A single phenylalanine sits among acidic side chains and a few aliphatic ones in the site of interest on this bacterial toxin. The binder is a nanobody of 118 residues, numbered sequentially along its chain, as is the toxin.

The toxin sequence is: MRNKRIEFNTEKNDWLKKERGISFEEVIRAIESEAGLLDDVQHSLHKHQHVFVINMRGYAYNVPYVEDEEKIFLKTAYPSRKAKKIYKLK

The starting nanobody sequence is: QVQLQESGGGLVQAGGSLRLSCAASGTSFRLNIVGWYRQAPGKERELVAGIRGSTRTNYADSVKSRFTISRDNAKNTVYLQMNSLKPEDTAVYYCAANHVLSVDPEYWGQGTQVTVSS

A model of the two together, with the target as the first chain:
């Protein structure tokens, strides 16, 4: 049972912490949890990218990522009012 | 403990249809990559179709347009609709699943036999 290696740009993580009050560490915890992971969809504009849809602190976030056989690279994370409605969060 | 249970296999004439089901307990299929695999006698197991998330599907070229994978989250069940069946589709069909962050399938069903006669 092997998990993929999860990577991200540390400078982007610092930006997320400062500007959005979230972190990739928190994002990873959400993806790993039953209540946190809402969906895993193809990116609507960039067909080679995908999006985790997650619940953090009661709000929905889109997390664009790319992957190969051994790793997942998280590109960013942003709140989505549309996703909150679609996945019926309070 | 995660368990996967396949059903719906059987004997069918060429050109016919079957629908396989895979029901899960101990995990939510919503959080998993789920695949149907098949293995004919003397052959290696091959991926037939996969589903992840609400909309992401993939198919082996040999079954594309004839087979459709789908998921019903309320029943925690994944389906394989098999149309226009051919004798070369004869195999034991297995359901397998793993979390979206895992490299390889973690859980396997017991398999269900599909036999297509001419």
């Amino acid at each position: 049972m092997r998990n993929k290696r999860i990577e991200f740009n540390t400078e982007k993580n610092d930006w997320l912490k400062k500007e959005r009050g979230i972190s990739f560490e928190e994002v990873i915890r959400a993806i790993e949890s039953e209540a946190g992971l809402l969906d895993d969809v193809q990116h609507s504009l960039h067909k080679h990218q995908h999006v985790f849809v997650i619940n953090m602190r009661g709000y929905a976030y889109n997390v664009p990522y790319v992957e190969d056989e051994e790793k997942i690279f998280l590109k960013t994370a942003y709140p989505s009012r549309k996703a909150k409605k679609i996945y019926k969060l309070k | 403990q995660v368990q996967l249970q396949e059903s719906g296999g059987g004997l069918v004439q060429a050109g016919g249809s079957l629908r396989l089901s895979c029901a899960a307990s101990g995990t939510s299929f919503r959080l998993n990559i789920v695949g149907w695999y098949r293995q004919a006698p003397g052959k290696e197991r091959e991926l037939v179709a996969g589903i992840r998330g609400s909309t992401r599907t993939n198919y082996a070229d040999s079954v594309k347009s004839r087979f459709t994978i789908s998921r019903d989250n309320a029943k925690n069940t994944v389906y394989l609709q098999m149309n226009s069946l051919k004798p070369e589709d004869t195999a034991v069909y297995y359901c397998a699943a793993n979390h979206v962050l895992s490299v390889d399938p973690e859980y396997w069903g017991q398999g269900t036999q599909v036999t297509v006669s001419s």

Every structure here is a computed model, and every effect rests on a prediction of how well the interface forms, with nothing measured.

That phenylalanine, the toxin's Phe52, joins its Leu37 in cradling the nanobody's Val100. The rest of CDR3 follows the toxin's N-terminus, where binder Leu101 and Val103 form backbone hydrogen bonds with target Lys4 and Arg2. In CDR2, Arg52 and Arg56 face the toxin's acidic strand residues, while CDR1 meets its Glu34 and Leu37. All mutations are in the nanobody, and each variant is compared with the parent sequence, the best design up to that point.

With S28N and L101Y, predicted affinity increases. Position 28 in CDR1 gives up only a grazing contact with the toxin's Glu34. In CDR3, Tyr101 keeps the backbone bond to target Lys4 but rests against Asn3 and Glu32, whereas leucine lay on Ile6 and Ile31. A broad ring with a polar tip may suit this partly polar surface, although the two mutations are not separated. Both enter the parent sequence.

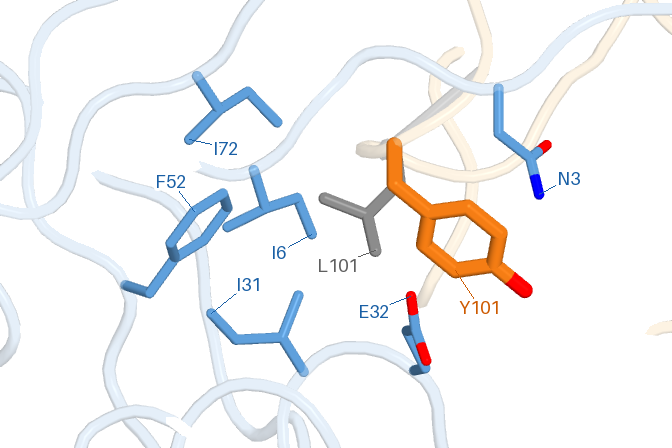
L101Y is shown with the old side chain in gray, the new one in orange, and toxin residues including Asn3, Ile6, Ile31 and Glu32 in blue. Dashes in these pictures mark polar contacts in a single prediction; a bond that most other predictions lack is treated as absent in the text.

The variant carrying V100L, Y101L and V103R scores far below the parent sequence. Leu100 still touches the toxin's Phe52 but no longer its Leu37, and Leu101 loses target Asn3. Arg103 gains a salt bridge to target Glu69 at the price of lying near the like-charged Arg2, which may offset the benefit.

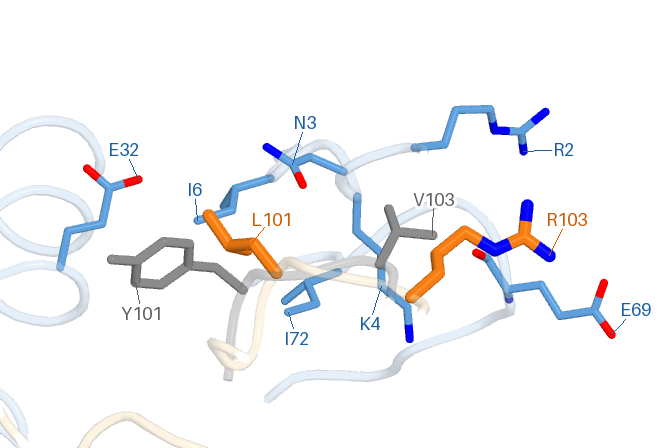
Y101L and V103R appear beside the toxin's Arg2, Asn3, Glu32 and Glu69.

R52N, Y101K and D104Q together bring a large decrease in predicted affinity. Binder Arg52 formed salt bridges with the toxin's Asp40 and Glu67 and a hydrogen bond with Tyr65; the shorter, neutral asparagine only brushes Asp40. Lys101 acquires a salt bridge to target Glu32, and position 104 stays marginal. Removing a positive charge from the acidic patch is a plausible cause.

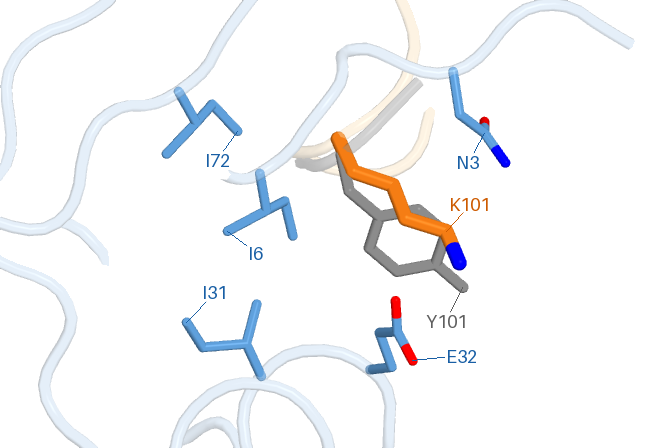
Y101K is drawn with the toxin's Asn3, Ile31 and Glu32.

Combining N28S, Y101L and V103R decreases predicted affinity. The first two restore the starting residues, returning Leu101 to the toxin's Ile6 and Ile31. Arg103 keeps valine's contacts and adds a salt bridge, this time with target Glu70, but the extra ion pair does not rescue the combination.

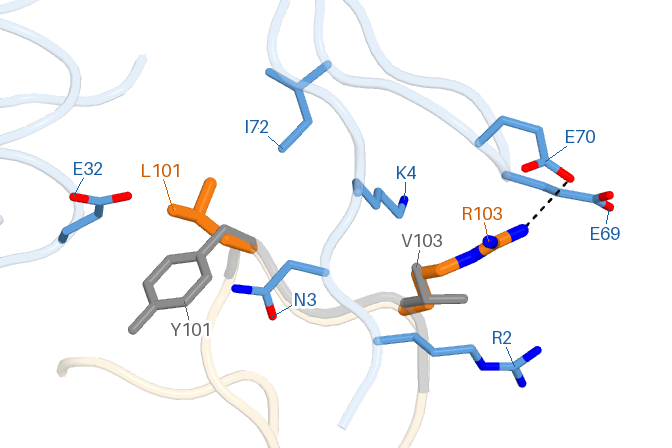
V103R and Y101L are shown near the toxin's Arg2, Lys4, Glu32 and Glu70.

A variant with R56T and Y101S scores below the parent sequence. Binder Arg56 lay across the toxin's Asp40, Val41 and His50, with salt bridges to Asp40 and Glu67 and hydrogen bonds to His50 and Tyr65. Threonine replaces this network with a hydrogen bond to the backbone of Gln42. Ser101 retains only its backbone bond, so both shortened side chains probably contribute.

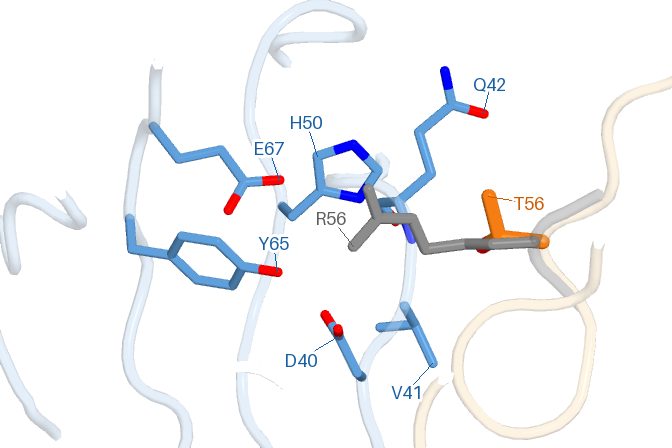
R56T faces the toxin's Asp40, Gln42, His50, Tyr65 and Glu67.

Predicted affinity decreases with T55S and Y101L. In CDR2, serine loses threonine's faint contact with the toxin's Val41, while Leu101 again trades target Asn3 and Glu32 for Ile6 and Ile31. Because the change at 55 is small, the result suggests a preference for tyrosine at 101, even though leucine finds hydrophobic partners.

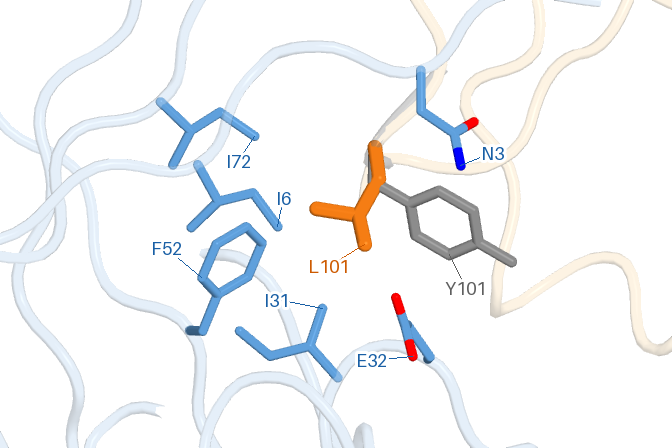
Y101L is seen among the toxin's Asn3, Ile6, Ile31 and Glu32.

T55G and V103L put the design far below the parent sequence. Leu103 reproduces valine's contacts with the toxin's N-terminus, and Gly55 has no stable partner. Elsewhere, CDR1 shifts toward target Asp39, and binder Arg52 loses its hydrogen bond to Tyr65. Glycine may loosen CDR2, but the contacts alone do not account for so large a drop.

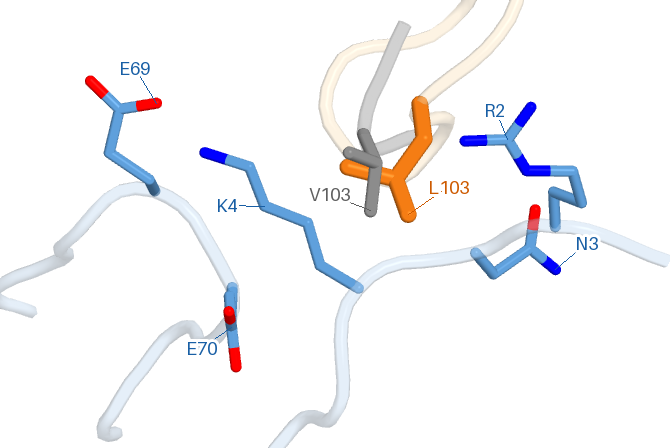
V103L lies alongside the toxin's Arg2, Asn3 and Lys4.

For R52T with Y101R, predicted affinity decreases sharply. The complex cannot be modelled with confidence, so the new side chains cannot be assigned contacts. The variant removes both the arginine that paired with the toxin's Asp40 and Glu67 and the ring that covered its Glu32.

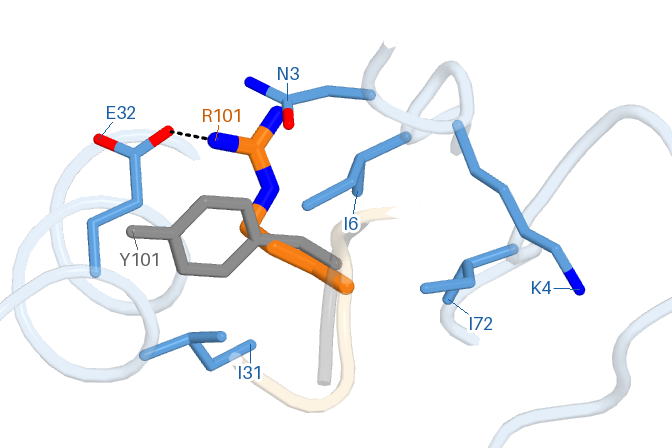
Y101R is drawn with the toxin's Asn3, Lys4, Ile31 and Glu32.

The pair R52N and Y101A also scores far below the parent sequence. Again no reliable binding arrangement emerges. Losing the charge at 52 together with nearly all the side chain at 101 may weaken two separate anchors at once.

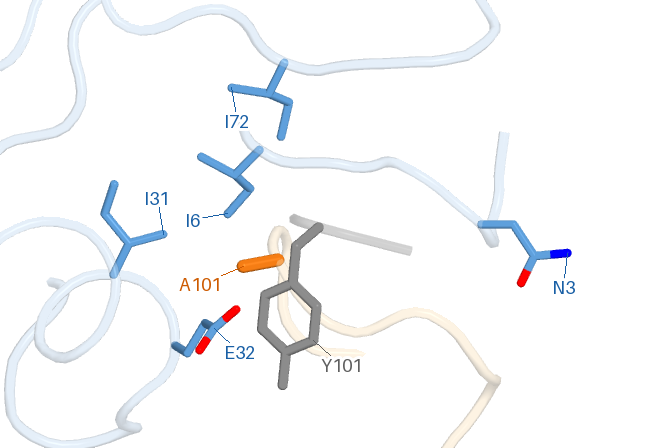
Y101A is shown with the toxin's Asn3, Ile6, Ile31 and Glu32.

Introducing R30H and S54D greatly decreases predicted affinity. In CDR1, Arg30 donated a hydrogen bond to the backbone of the toxin's Leu38, which histidine merely grazes. In CDR2, Ser54 was hydrogen-bonded to target Asp39, whereas aspartate makes no lasting contact. Repulsion between the new carboxylate and this acidic strand is a likely factor.

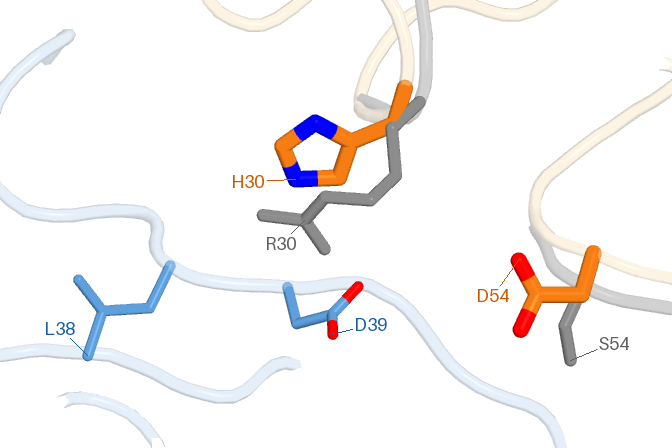
S54D and R30H are shown near the toxin's Leu38 and Asp39, with the old binder superimposed on the new pose.

The variant with L31T, S102R and V103L scores above the parent sequence. Thr31 in CDR1 leaves the toxin's Glu34 and settles on Leu37, Leu38 and Asp39, while binder His99 gains a hydrogen bond to Glu34. Where Ser102 hardly engaged the toxin, arginine stretches along Met1 and Asn3 and hydrogen-bonds to the latter. Leu103 preserves the existing contacts, and binder Ser54 lets go of Asp39. Since V103L also appeared in a much poorer variant, the new contacts at 31 and 102 are the likelier source of the gain. All three mutations are carried forward.

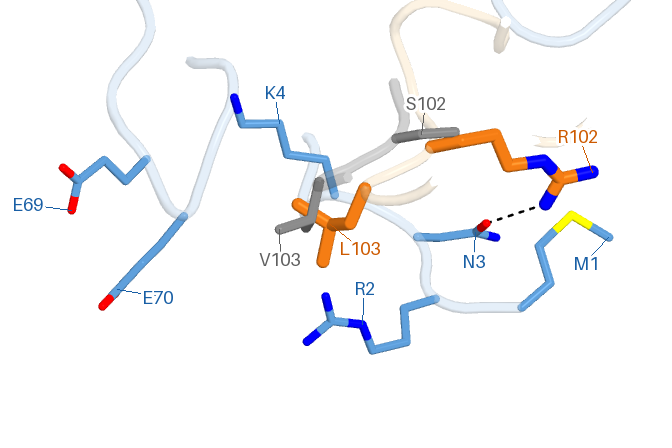
V103L and S102R run beside the toxin's Met1, Arg2, Asn3 and Lys4.

G53N and D104R cause a steep decrease in predicted affinity. In the new parent sequence, Asp104 in CDR3 forms a salt bridge with the toxin's Arg2, which an arginine cannot replace. Asn53 adds bulk to CDR2 but only skims the target, and binder Arg56 loses its salt bridge to Asp40. Either disruption could explain the result.

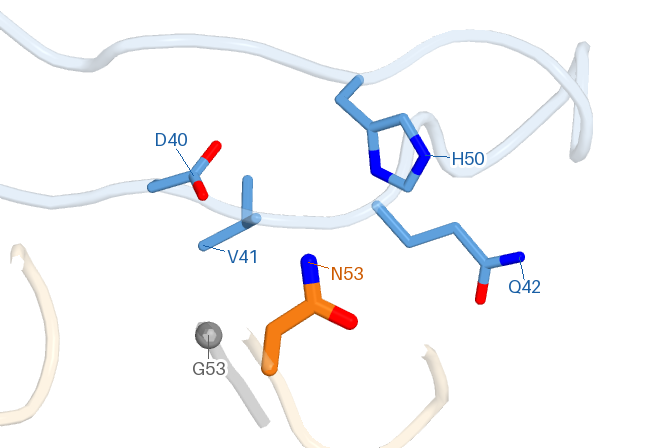
G53N is drawn opposite the toxin's Asp40, Val41, Gln42 and His50.

With T31V and Y101R, the design scores far below the parent sequence. Valine has threonine's shape without its hydroxyl, and it keeps the toxin's Leu37 and Leu38 but loses Asp39. Arg101 still lies on target Glu32, yet lacks the hydrogen bond that Tyr101 now makes to that residue's backbone. The links from binder Arg56 to Asp40 and from His99 to Glu34 also vanish. A positive charge near Glu32 seems a poor substitute for the phenol ring.

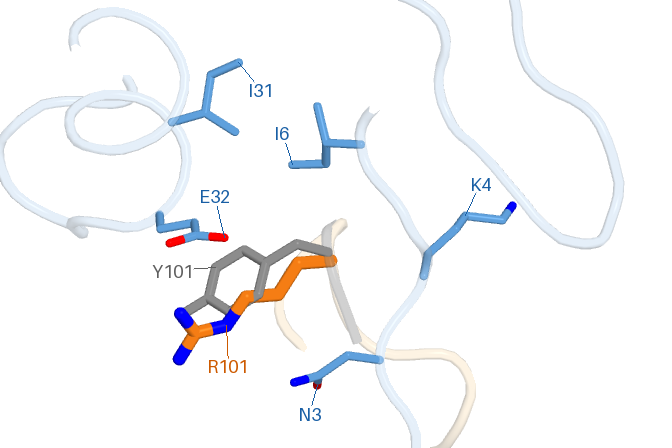
Y101R appears with the toxin's Asn3, Lys4, Ile31 and Glu32.

Predicted affinity decreases markedly on adding R56Y and R102L. Tyr56 keeps contact with the toxin's His50 but forfeits the salt bridges to Asp40 and Glu67 and the hydrogen bond to Tyr65. Leu102 covers target Met1 and Asn3 without a hydrogen bond. Much of the packing survives, which points to the polar interactions of one or both arginines as the missing ingredient.

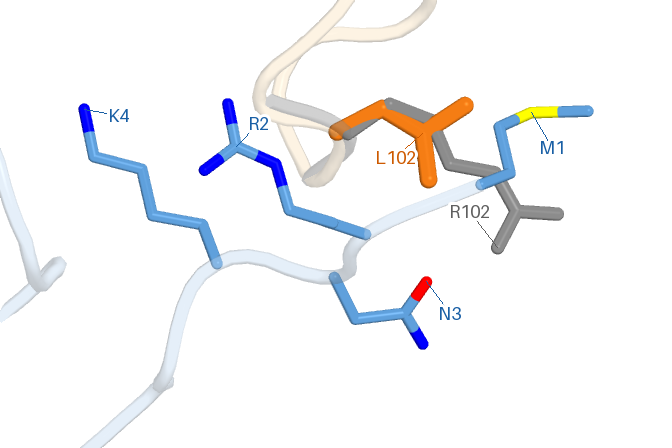
R102L sits next to the toxin's Met1, Arg2, Asn3 and Lys4.

T55G paired with Y101L scores far below the parent sequence. Leu101 touches the toxin's Ile6, Ile31 and Glu32 but cannot hydrogen-bond to the Glu32 backbone. Gly55 loses a light contact with target Gln42, and binder Arg52 and Arg56 both lose their salt bridges to Asp40. As in the earlier T55G variant, CDR2 contacts change beyond the mutated residue, hinting that threonine helps shape the loop.

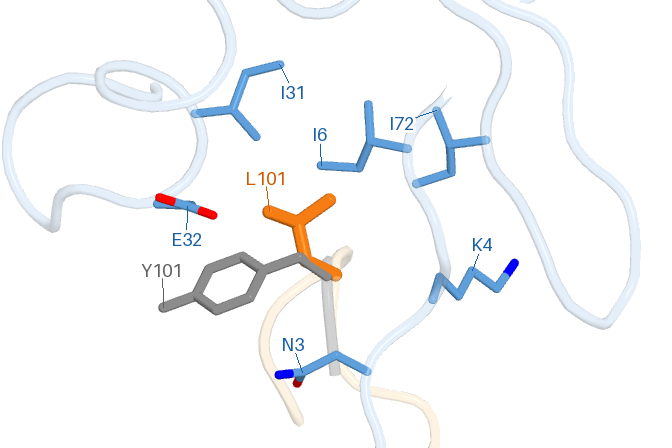
Y101L is shown against the toxin's Lys4, Ile6, Ile31 and Glu32.

N32K and R52K together increase predicted affinity. Asn32 in CDR1 had no steady partner, and lysine reaches the toxin's Glu34 to form a salt bridge. Lys52 keeps the bridge to target Glu67 and, like the arginine, lies near Lys4, but gives up Asp40 and Tyr65. Binder Ser54 gains hydrogen bonds to the backbone of Asp40 and Gln42, and Thr55 settles on Gln42. Unlike asparagine and threonine, lysine preserves the charge at 52, which may be why it is tolerated. Both mutations are retained.

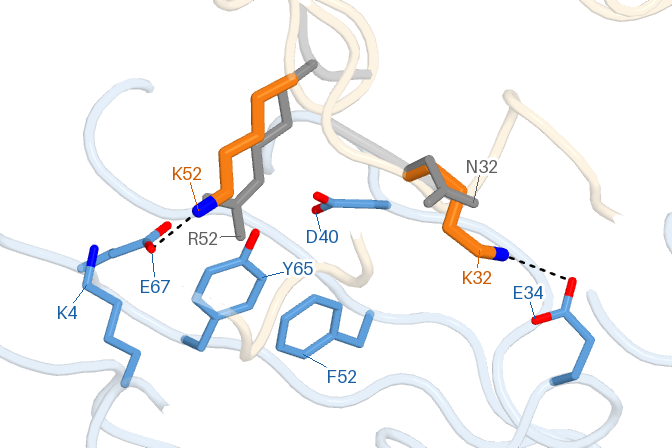
R52K and N32K are drawn with the toxin's Lys4, Glu34, Asp40, Tyr65 and Glu67.

This design is the best overall. It carries S28N, L31T, N32K, R52K, L101Y, S102R and V103L, scores far above the starting nanobody, and has a confidently predicted interface.

Its sequence is: QVQLQESGGGLVQAGGSLRLSCAASGTNFRTKIVGWYRQAPGKERELVAGIKGSTRTNYADSVKSRFTISRDNAKNTVYLQMNSLKPEDTAVYYCAANHVYRLDPEYWGQGTQVTVSS

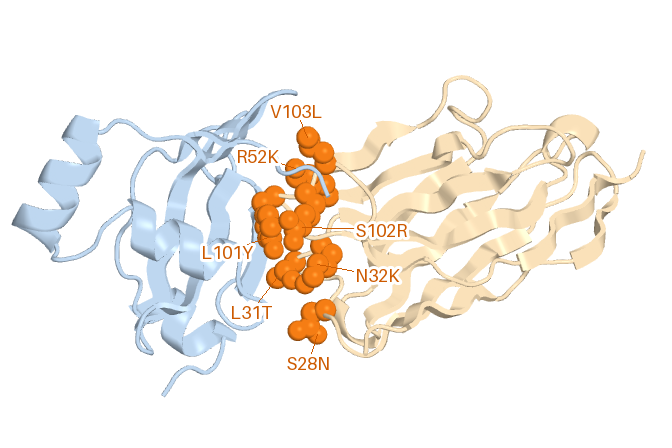
The final complex is shown with the toxin in pale blue, the nanobody in pale orange, and side chains that differ from the start as orange spheres.

The predictions favor a binder that meets this toxin's acidic residues with long, positive side chains: Arg30 at Asp39, Lys32 at Glu34, lysine or arginine at 52 near Glu67, and Arg56 between Asp40 and Glu67. The binder's Thr31 and Val100 cover target Leu37, with the valine also on Phe52. In CDR3, the favored arrangement keeps backbone pairing with the toxin's Arg2 and Lys4, using tyrosine at 101 against Glu32, arginine at 102 along Asn3, an aliphatic residue at 103, and aspartate at 104 opposite Arg2.

The models disfavor variants that neutralize binder positions 52 or 56, put an acid at 54, enlarge Gly53, shrink Thr55 or replace Tyr101. Added positive charge at 101, 103 or 104 appears only in poorer variants, even when it creates a salt bridge. Because every variant combines mutations, these preferences are inferences, best supported where the same pattern recurs.